Designing a minibinder for the bacterial putative aminoacrylate peracid reductase RutC

Target sequence: MKKGKIIAISGTVATDMDHRTVHIGDLEAQVRHIYDSVKKLLEKMGASMDDVIKTTDYIAPEAVPDYLKTAAIRREYFRKGSYPAATGVVVHSLLRPDWLIEIDFLAVLD

Starting binder sequence: GLPLSYPADDDDEDAMPMQLIVPTRDGKIIRIFIPGLYFDEDGKTATAKEIIIEISDDDDDDDDDRERIYLEGSDGKPFTKDEMNSIISSAIQ

The two are predicted to dock like this:
Amino acid sequence: MKKGKIIAISGTVATDMDHRTVHIGDLEAQVRHIYDSVKKLLEKMGASMDDVIKTTDYIAPEAVPDYLKTAAIRREYFRKGSYPAATGVVVHSLLRPDWLIEIDFLAVLD
Amino acid sequence: GLPLSYPADDDDEDAMPMQLIVPTRDGKIIRIFIPGLYFDEDGKTATAKEIIIEISDDDDDDDDDRERIYLEGSDGKPFTKDEMNSIISSAIQ
């Protein structure tokens, strides 16, 4: 019986190197920033976005009207026919009020 | 045996599933499932052929207690993004 290598990335938010929120008020741009950050991290670990099997989005209530727009962004970062299982959960609030979304990633390497 | 992926229907290979879970203040959990989002050639406009809404209490142990609402686009027209957003907003009020 074989086990793959598991890469679990803790919740990622749209912040810069100084931990300031970027793209305030712009859900789509926050998602792109998160995906770009995670893509770089996975590449440093010898993985890629193709290895992601599950994402979980924690969504601020005010971001819900724009949430469907993020699907087009997922299309840009994942291969067609191999999208990770995806769950969005609306939360009461995120730790900072200018975070519209926080995303967990789970990846598996053979 | 079953294929590792669905048999090719070229128009359906792009379908992206999406699920949104909304815990409400009255102790219900609303699950909105879109089995397939489809995109135009530019990748900007999303549509869906169906939306499934499940409503359950948070202490529900019985599979048959879940209320399920199956929505399909009328006359072969898929739901537009605005229609999907309207359905989502109505479901979570």

All structures and changes in binding described here are computational predictions, not measurements.

1. With the starting binder as the reference, what does V22A in its first strand do?

Prediction: The design scores level with the reference and is set aside. Alanine still reaches the target's Val90, as valine does, though binder Ile21 loses contact with target Val89. A branched side chain seems dispensable at position 22.

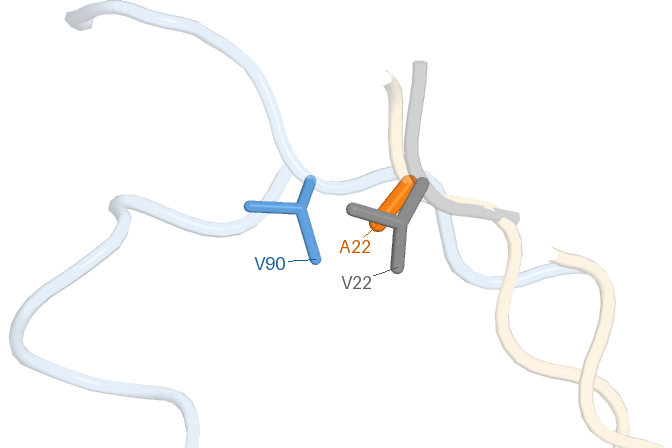
V22A beside target Val90, with the old side chain gray, the new one orange and target residues blue. Dashes in these pictures mark polar contacts in a single prediction; the text counts only contacts that most of the models share.

2. How does M18F, in the same strand, compare?

Prediction: It outperforms the starting binder in silico and becomes the reference. Methionine lies against Tyr67, Leu68 and Ala71 of a target helix; phenylalanine keeps Tyr67 and Leu68. Binder Leu37 and Asn85 also meet target Leu68, while binder Ile88 leaves it. A broad, rigid ring plausibly fits this hydrophobic patch better than a flexible chain.

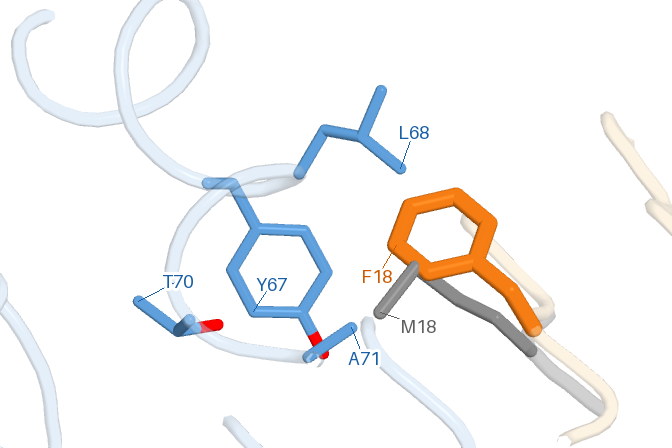
M18F with target Tyr67, Leu68, Thr70 and Ala71.

3. What follows from combining Q19E, A46P, K81S and Q93N?

Prediction: The modelled interface improves, and all four substitutions enter the reference. Like glutamine, the binder's Glu19 hydrogen-bonds to target Thr87 and pairs backbones with target Gly88, but it also rests against Thr87. Binder Pro46 gives its loop a new nonpolar contact with target Leu68, and the backbone of binder Gly43 gains a hydrogen bond to target Arg75. Binder positions 81 and 93 make little or no contact before or after. No single substitution can be credited.

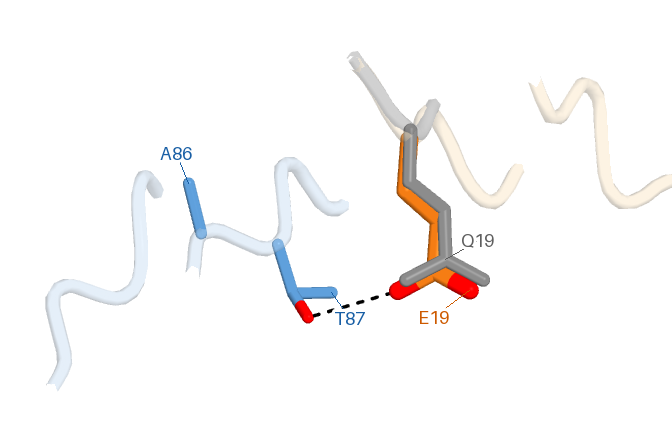
Q19E with target Ala86 and Thr87.

4. What is the effect of T45N in a binder loop?

Prediction: The expected binding is about the same, so Thr45 stays. Neither residue has a lasting contact with the target, which may explain the tolerance, although binder Leu20 and Gly43 lose some interactions.

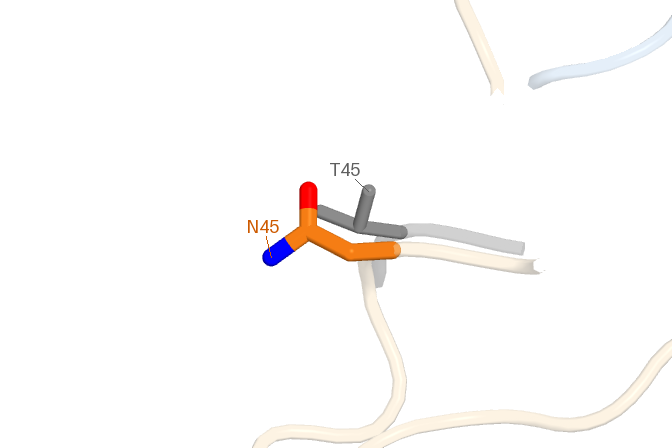
T45N, with no target residue near enough to draw.

5. How does M84I in the binder's helix fare?

Prediction: This design scores above the reference and replaces it. Both side chains lean on target Leu68, and elsewhere binder Asp14 settles against target Lys80. The stiffer, branched isoleucine may fit Leu68 more snugly, though the contacts alone do not establish why it helps.

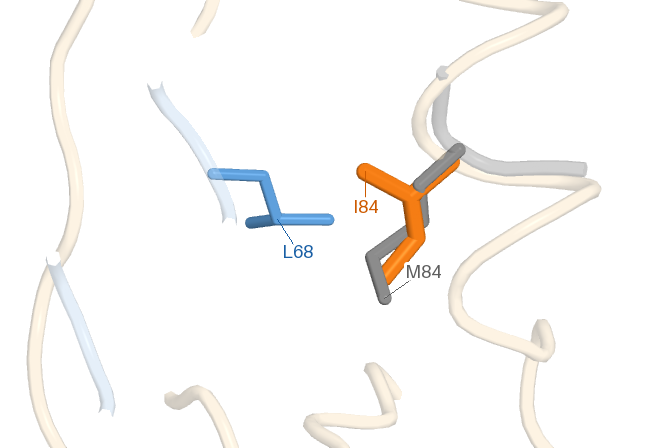
M84I next to target Leu68.

6. What happens with I92L, near the end of that helix?

Prediction: The modelled interface is essentially unchanged, and Ile92 is retained. Leucine sits against target Val64, which isoleucine only grazes, while binder Pro23 replaces Val22 against target Val90. Closer contact at this edge brings no evident benefit.

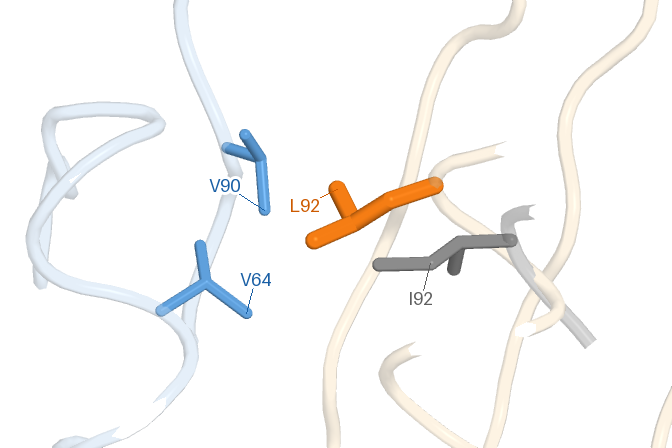
I92L with target Val64 and Val90.

7. How do F18M, S81V, I84V and I88L perform together?

Prediction: The design underperforms by a wide margin in silico and is dropped. Binder Met18 still meets target Tyr67 and Leu68, and binder Val84 still meets Leu68, but binder Asn85 loses it. Binder positions 81 and 88 remain marginal, while Ile92 gains target Val64 and Val90. Undoing the gain from design 2 and shortening residue 84 may both cost something, but their shares cannot be separated.

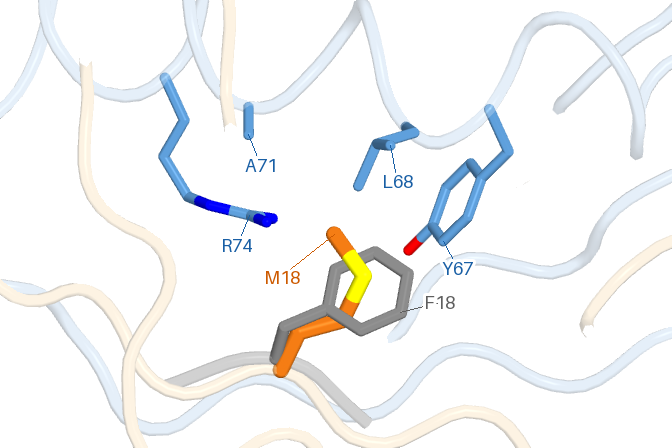
F18M with target Tyr67, Leu68, Ala71 and Arg74.

8. What does L20I do in the binder's first strand?

Prediction: The design is expected to be a weaker binder, so Leu20 stays. Leucine spans the target's helical Tyr67 and strand residue Gly88, whereas isoleucine keeps only Tyr67. Binder Val22 also loses target Val90, though Ile92 gains target Val64. The two isomers are similarly hydrophobic, so shape probably matters: branching next to the backbone seems to suit this site less well.

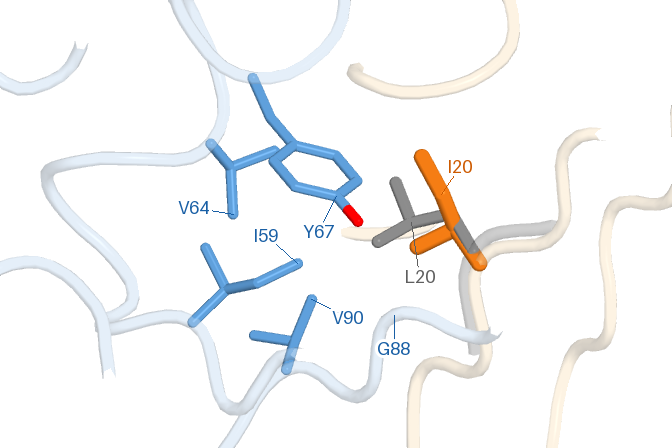
L20I with target Ile59, Val64, Tyr67, Gly88 and Val90.

9. What comes of D14E, F18I, G43A and P46Y?

Prediction: The modelled interface deteriorates sharply, and none is kept. Binder Glu14 preserves aspartate's salt bridges to target Arg75 and Lys80, and binder Tyr46 adds target Lys69 to Leu68. However, Ile18 only skims the patch that phenylalanine covers, and Ala43 loses the backbone bond to target Arg75. Binder Ile84 and Asn85 leave target Leu68, and binder Phe39 leaves target Ala71. A loosened hydrophobic core plausibly outweighs the new contacts, including a salt bridge from binder Glu41 to target Arg75.

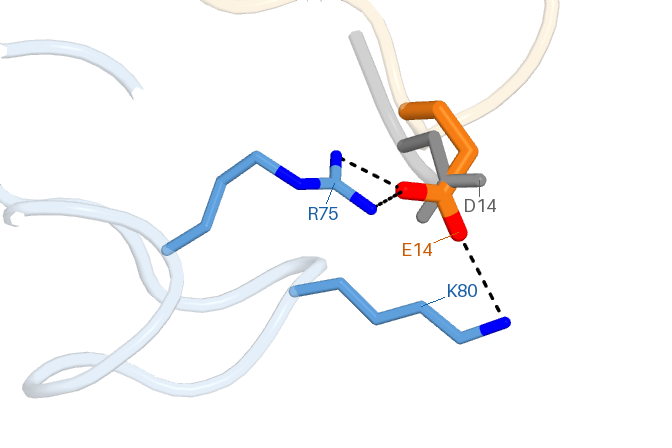
D14E with target Arg75 and Lys80.

10. What about E19N, L20R, F39R and G43A?

Prediction: The design scores far below the reference and is discarded. No reliable bound arrangement emerges, so its contacts are unknown. In the reference, binder Leu20 lies against target Tyr67 and Gly88, and binder Phe39 against target Ala71, Ala72 and Arg75. Arginines there could bury charge and repel Arg75, but the changes at binder positions 19 and 43, both hydrogen-bonding sites, may also contribute.

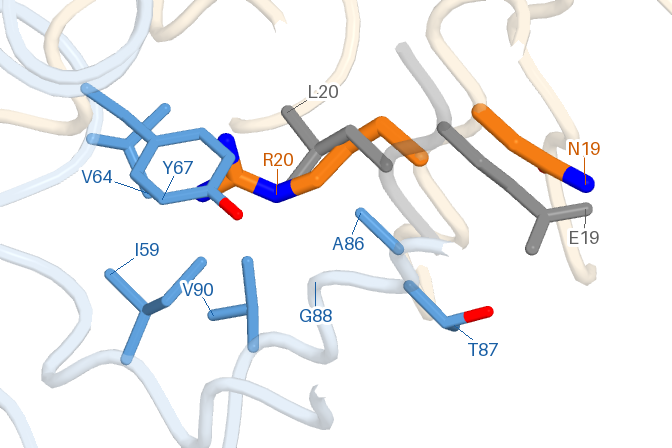
L20R and E19N laid onto the reference pose, near target Tyr67, Ala86, Thr87, Gly88 and Val90.

11. How does I84N in the binder's helix compare?

Prediction: A much weaker binder is expected, and Ile84 stays. Asparagine still touches target Leu68, but binder Asn85 loses that contact, and binder Glu19 and Ile21 ease away from target Thr87 and Val89. A polar amide probably pays to shed water against a leucine that offers it no hydrogen bond.

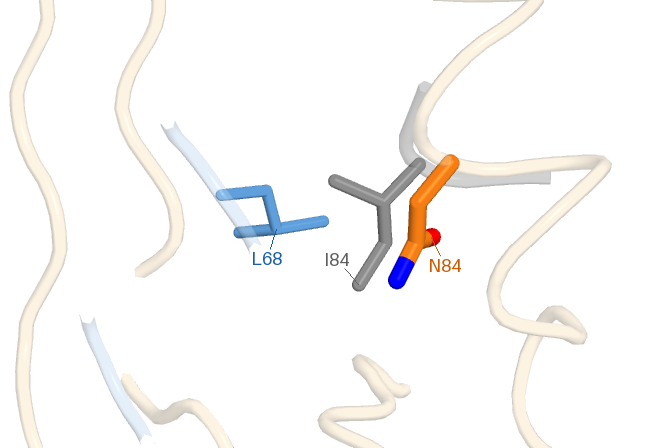
I84N beside target Leu68.

12. What is the result of E13D in the binder's opening loop?

Prediction: It ties with the reference, which stands. Glutamate's backbone hydrogen-bonds to that of target Gly81, while aspartate only brushes that residue, and binder Leu20 loses target Gly88. The peripheral hydrogen bond appears to matter little.

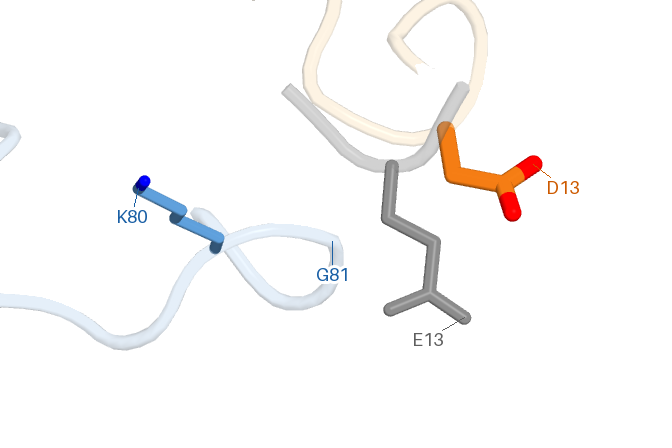
E13D with target Lys80 and Gly81.

13. How do E13L, I84V, N85R and I92R fare as a set?

Prediction: They heavily underperform in silico and are not carried forward. Binder Leu13 loses the backbone bond to target Gly81. Binder Val84 keeps target Leu68, and Ile88 gains it, but Arg85 hardly reaches it. Binder Arg92 gains a hydrogen bond to the backbone of target Pro61 and contact with target Val64. A smaller side chain and a new charge beside Leu68 are plausible causes, though neither is tested alone.

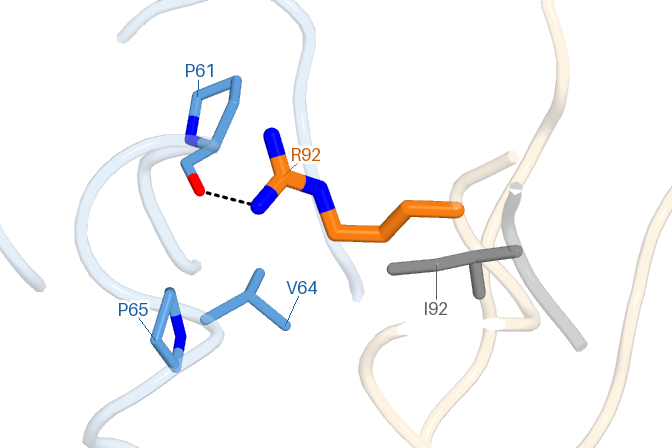
I92R with target Pro61, Val64 and Pro65.

14. What does S81D in the binder's helix change?

Prediction: The design scores on a par with the reference, and serine is kept. Both residues lie at the fringe of target Leu68, so the added charge can probably remain in water.

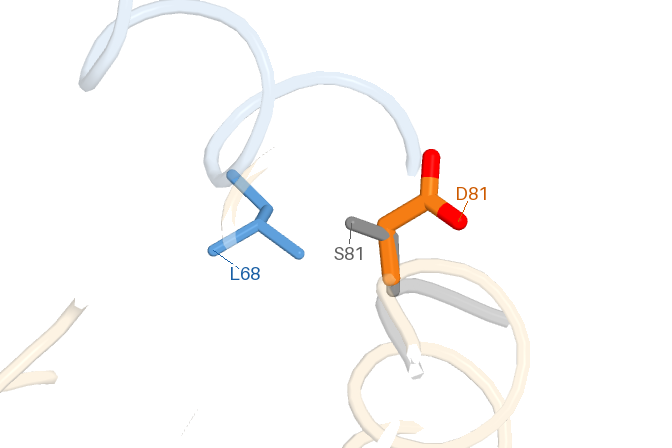
S81D near target Leu68.

15. How does F18V in the binder's first strand perform?

Prediction: The modelled interface deteriorates, so Phe18 stays. Valine loses target Tyr67 and Leu68 and only grazes target Ala86. It is hydrophobic but apparently too short, consistent with isoleucine's poor reach in design 9.

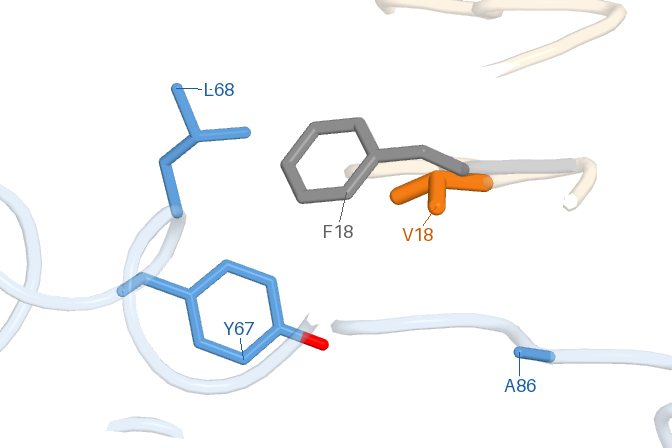
F18V with target Tyr67, Leu68 and Ala86.

16. What happens with E13N in the binder's opening loop?

Prediction: Expected binding holds steady, and the reference is unchanged. Asparagine gives up the backbone bond to target Gly81 and only lightly touches target Lys80. Together with design 12, this suggests that neither that bond nor a negative charge is needed here.

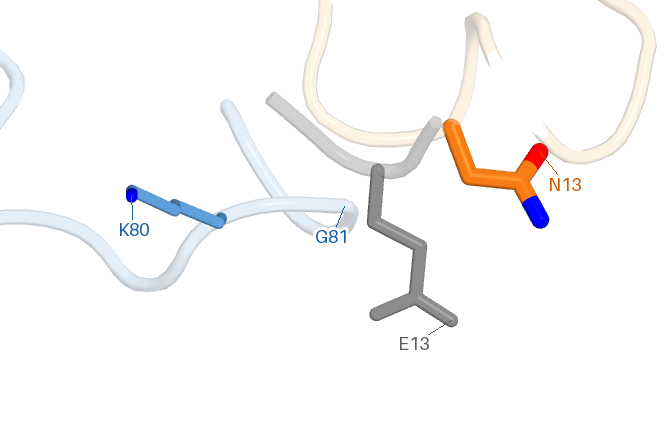
E13N with target Lys80 and Gly81.

17. What do D14R, F18I, L37F and P46M do together?

Prediction: This design scores far below the reference and is set aside. Binder Arg14 loses aspartate's salt bridges to target Arg75 and Lys80, as might be expected of like charges, and Ile18 again falls short of the hydrophobic patch. Binder Phe37 and Met46 keep target Leu68, with Met46 adding target Lys69, while binder Ile88 replaces Asn85 against Leu68. Binder Glu19 gains a backbone bond to target Ala86. Positions 14 and 18 are the likeliest causes, but their effects are not isolated.

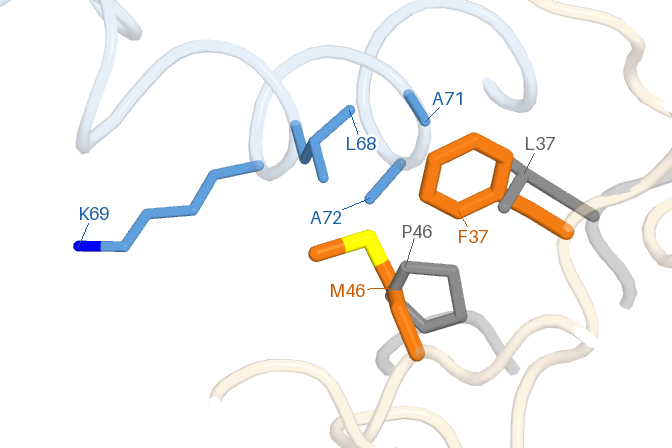
P46M and L37F with target Leu68, Lys69, Ala71 and Ala72.

The best overall is design 5, which carries M18F, Q19E, A46P, K81S, M84I and Q93N. It has a confidently modelled interface and is expected to be a much stronger binder than the starting sequence.

Final binder sequence: GLPLSYPADDDDEDAMPFELIVPTRDGKIIRIFIPGLYFDEDGKTPTAKEIIIEISDDDDDDDDDRERIYLEGSDGKPFTSDEINSIISSAIN

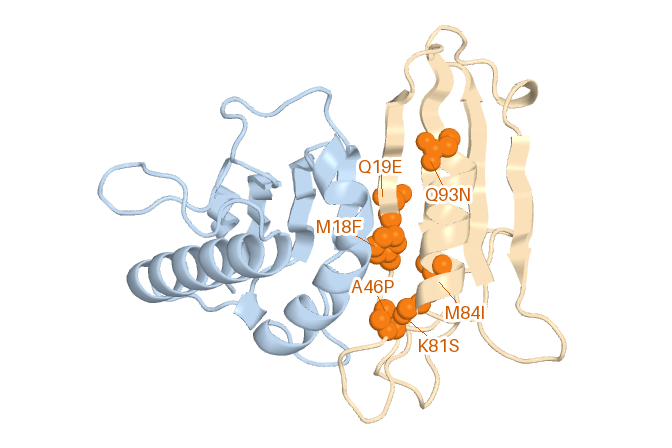
The final complex, with the target pale blue, the binder pale orange and side chains that differ from the start as orange spheres.

The predictions favor a binder that pairs its strand, through Glu19 and Ile21, with the backbone of target Gly88 and Val90, and covers the hydrophobic patch around target Tyr67 and Leu68. Single substitutions give the clearest preferences: an aromatic ring at binder position 18, leucine at 20 and isoleucine at 84. Binder Leu37, Pro46 and Asn85 complete the surroundings of Leu68, while Met16 and Phe39 cover target Ala71 and Arg75. An acidic residue at binder position 14 complements target Arg75 and Lys80, and Gly43 offers Arg75 a backbone hydrogen bond, though these roles are not tested individually.

Binder positions 13, 22, 45, 81 and 92 tolerate the single substitutions tried. The predictions disfavor short branched side chains at 18, isoleucine at 20 and a polar amide at 84. Less certainly, since the evidence comes from combined substitutions, they also argue against arginine at binder positions 14, 20, 39 and 85.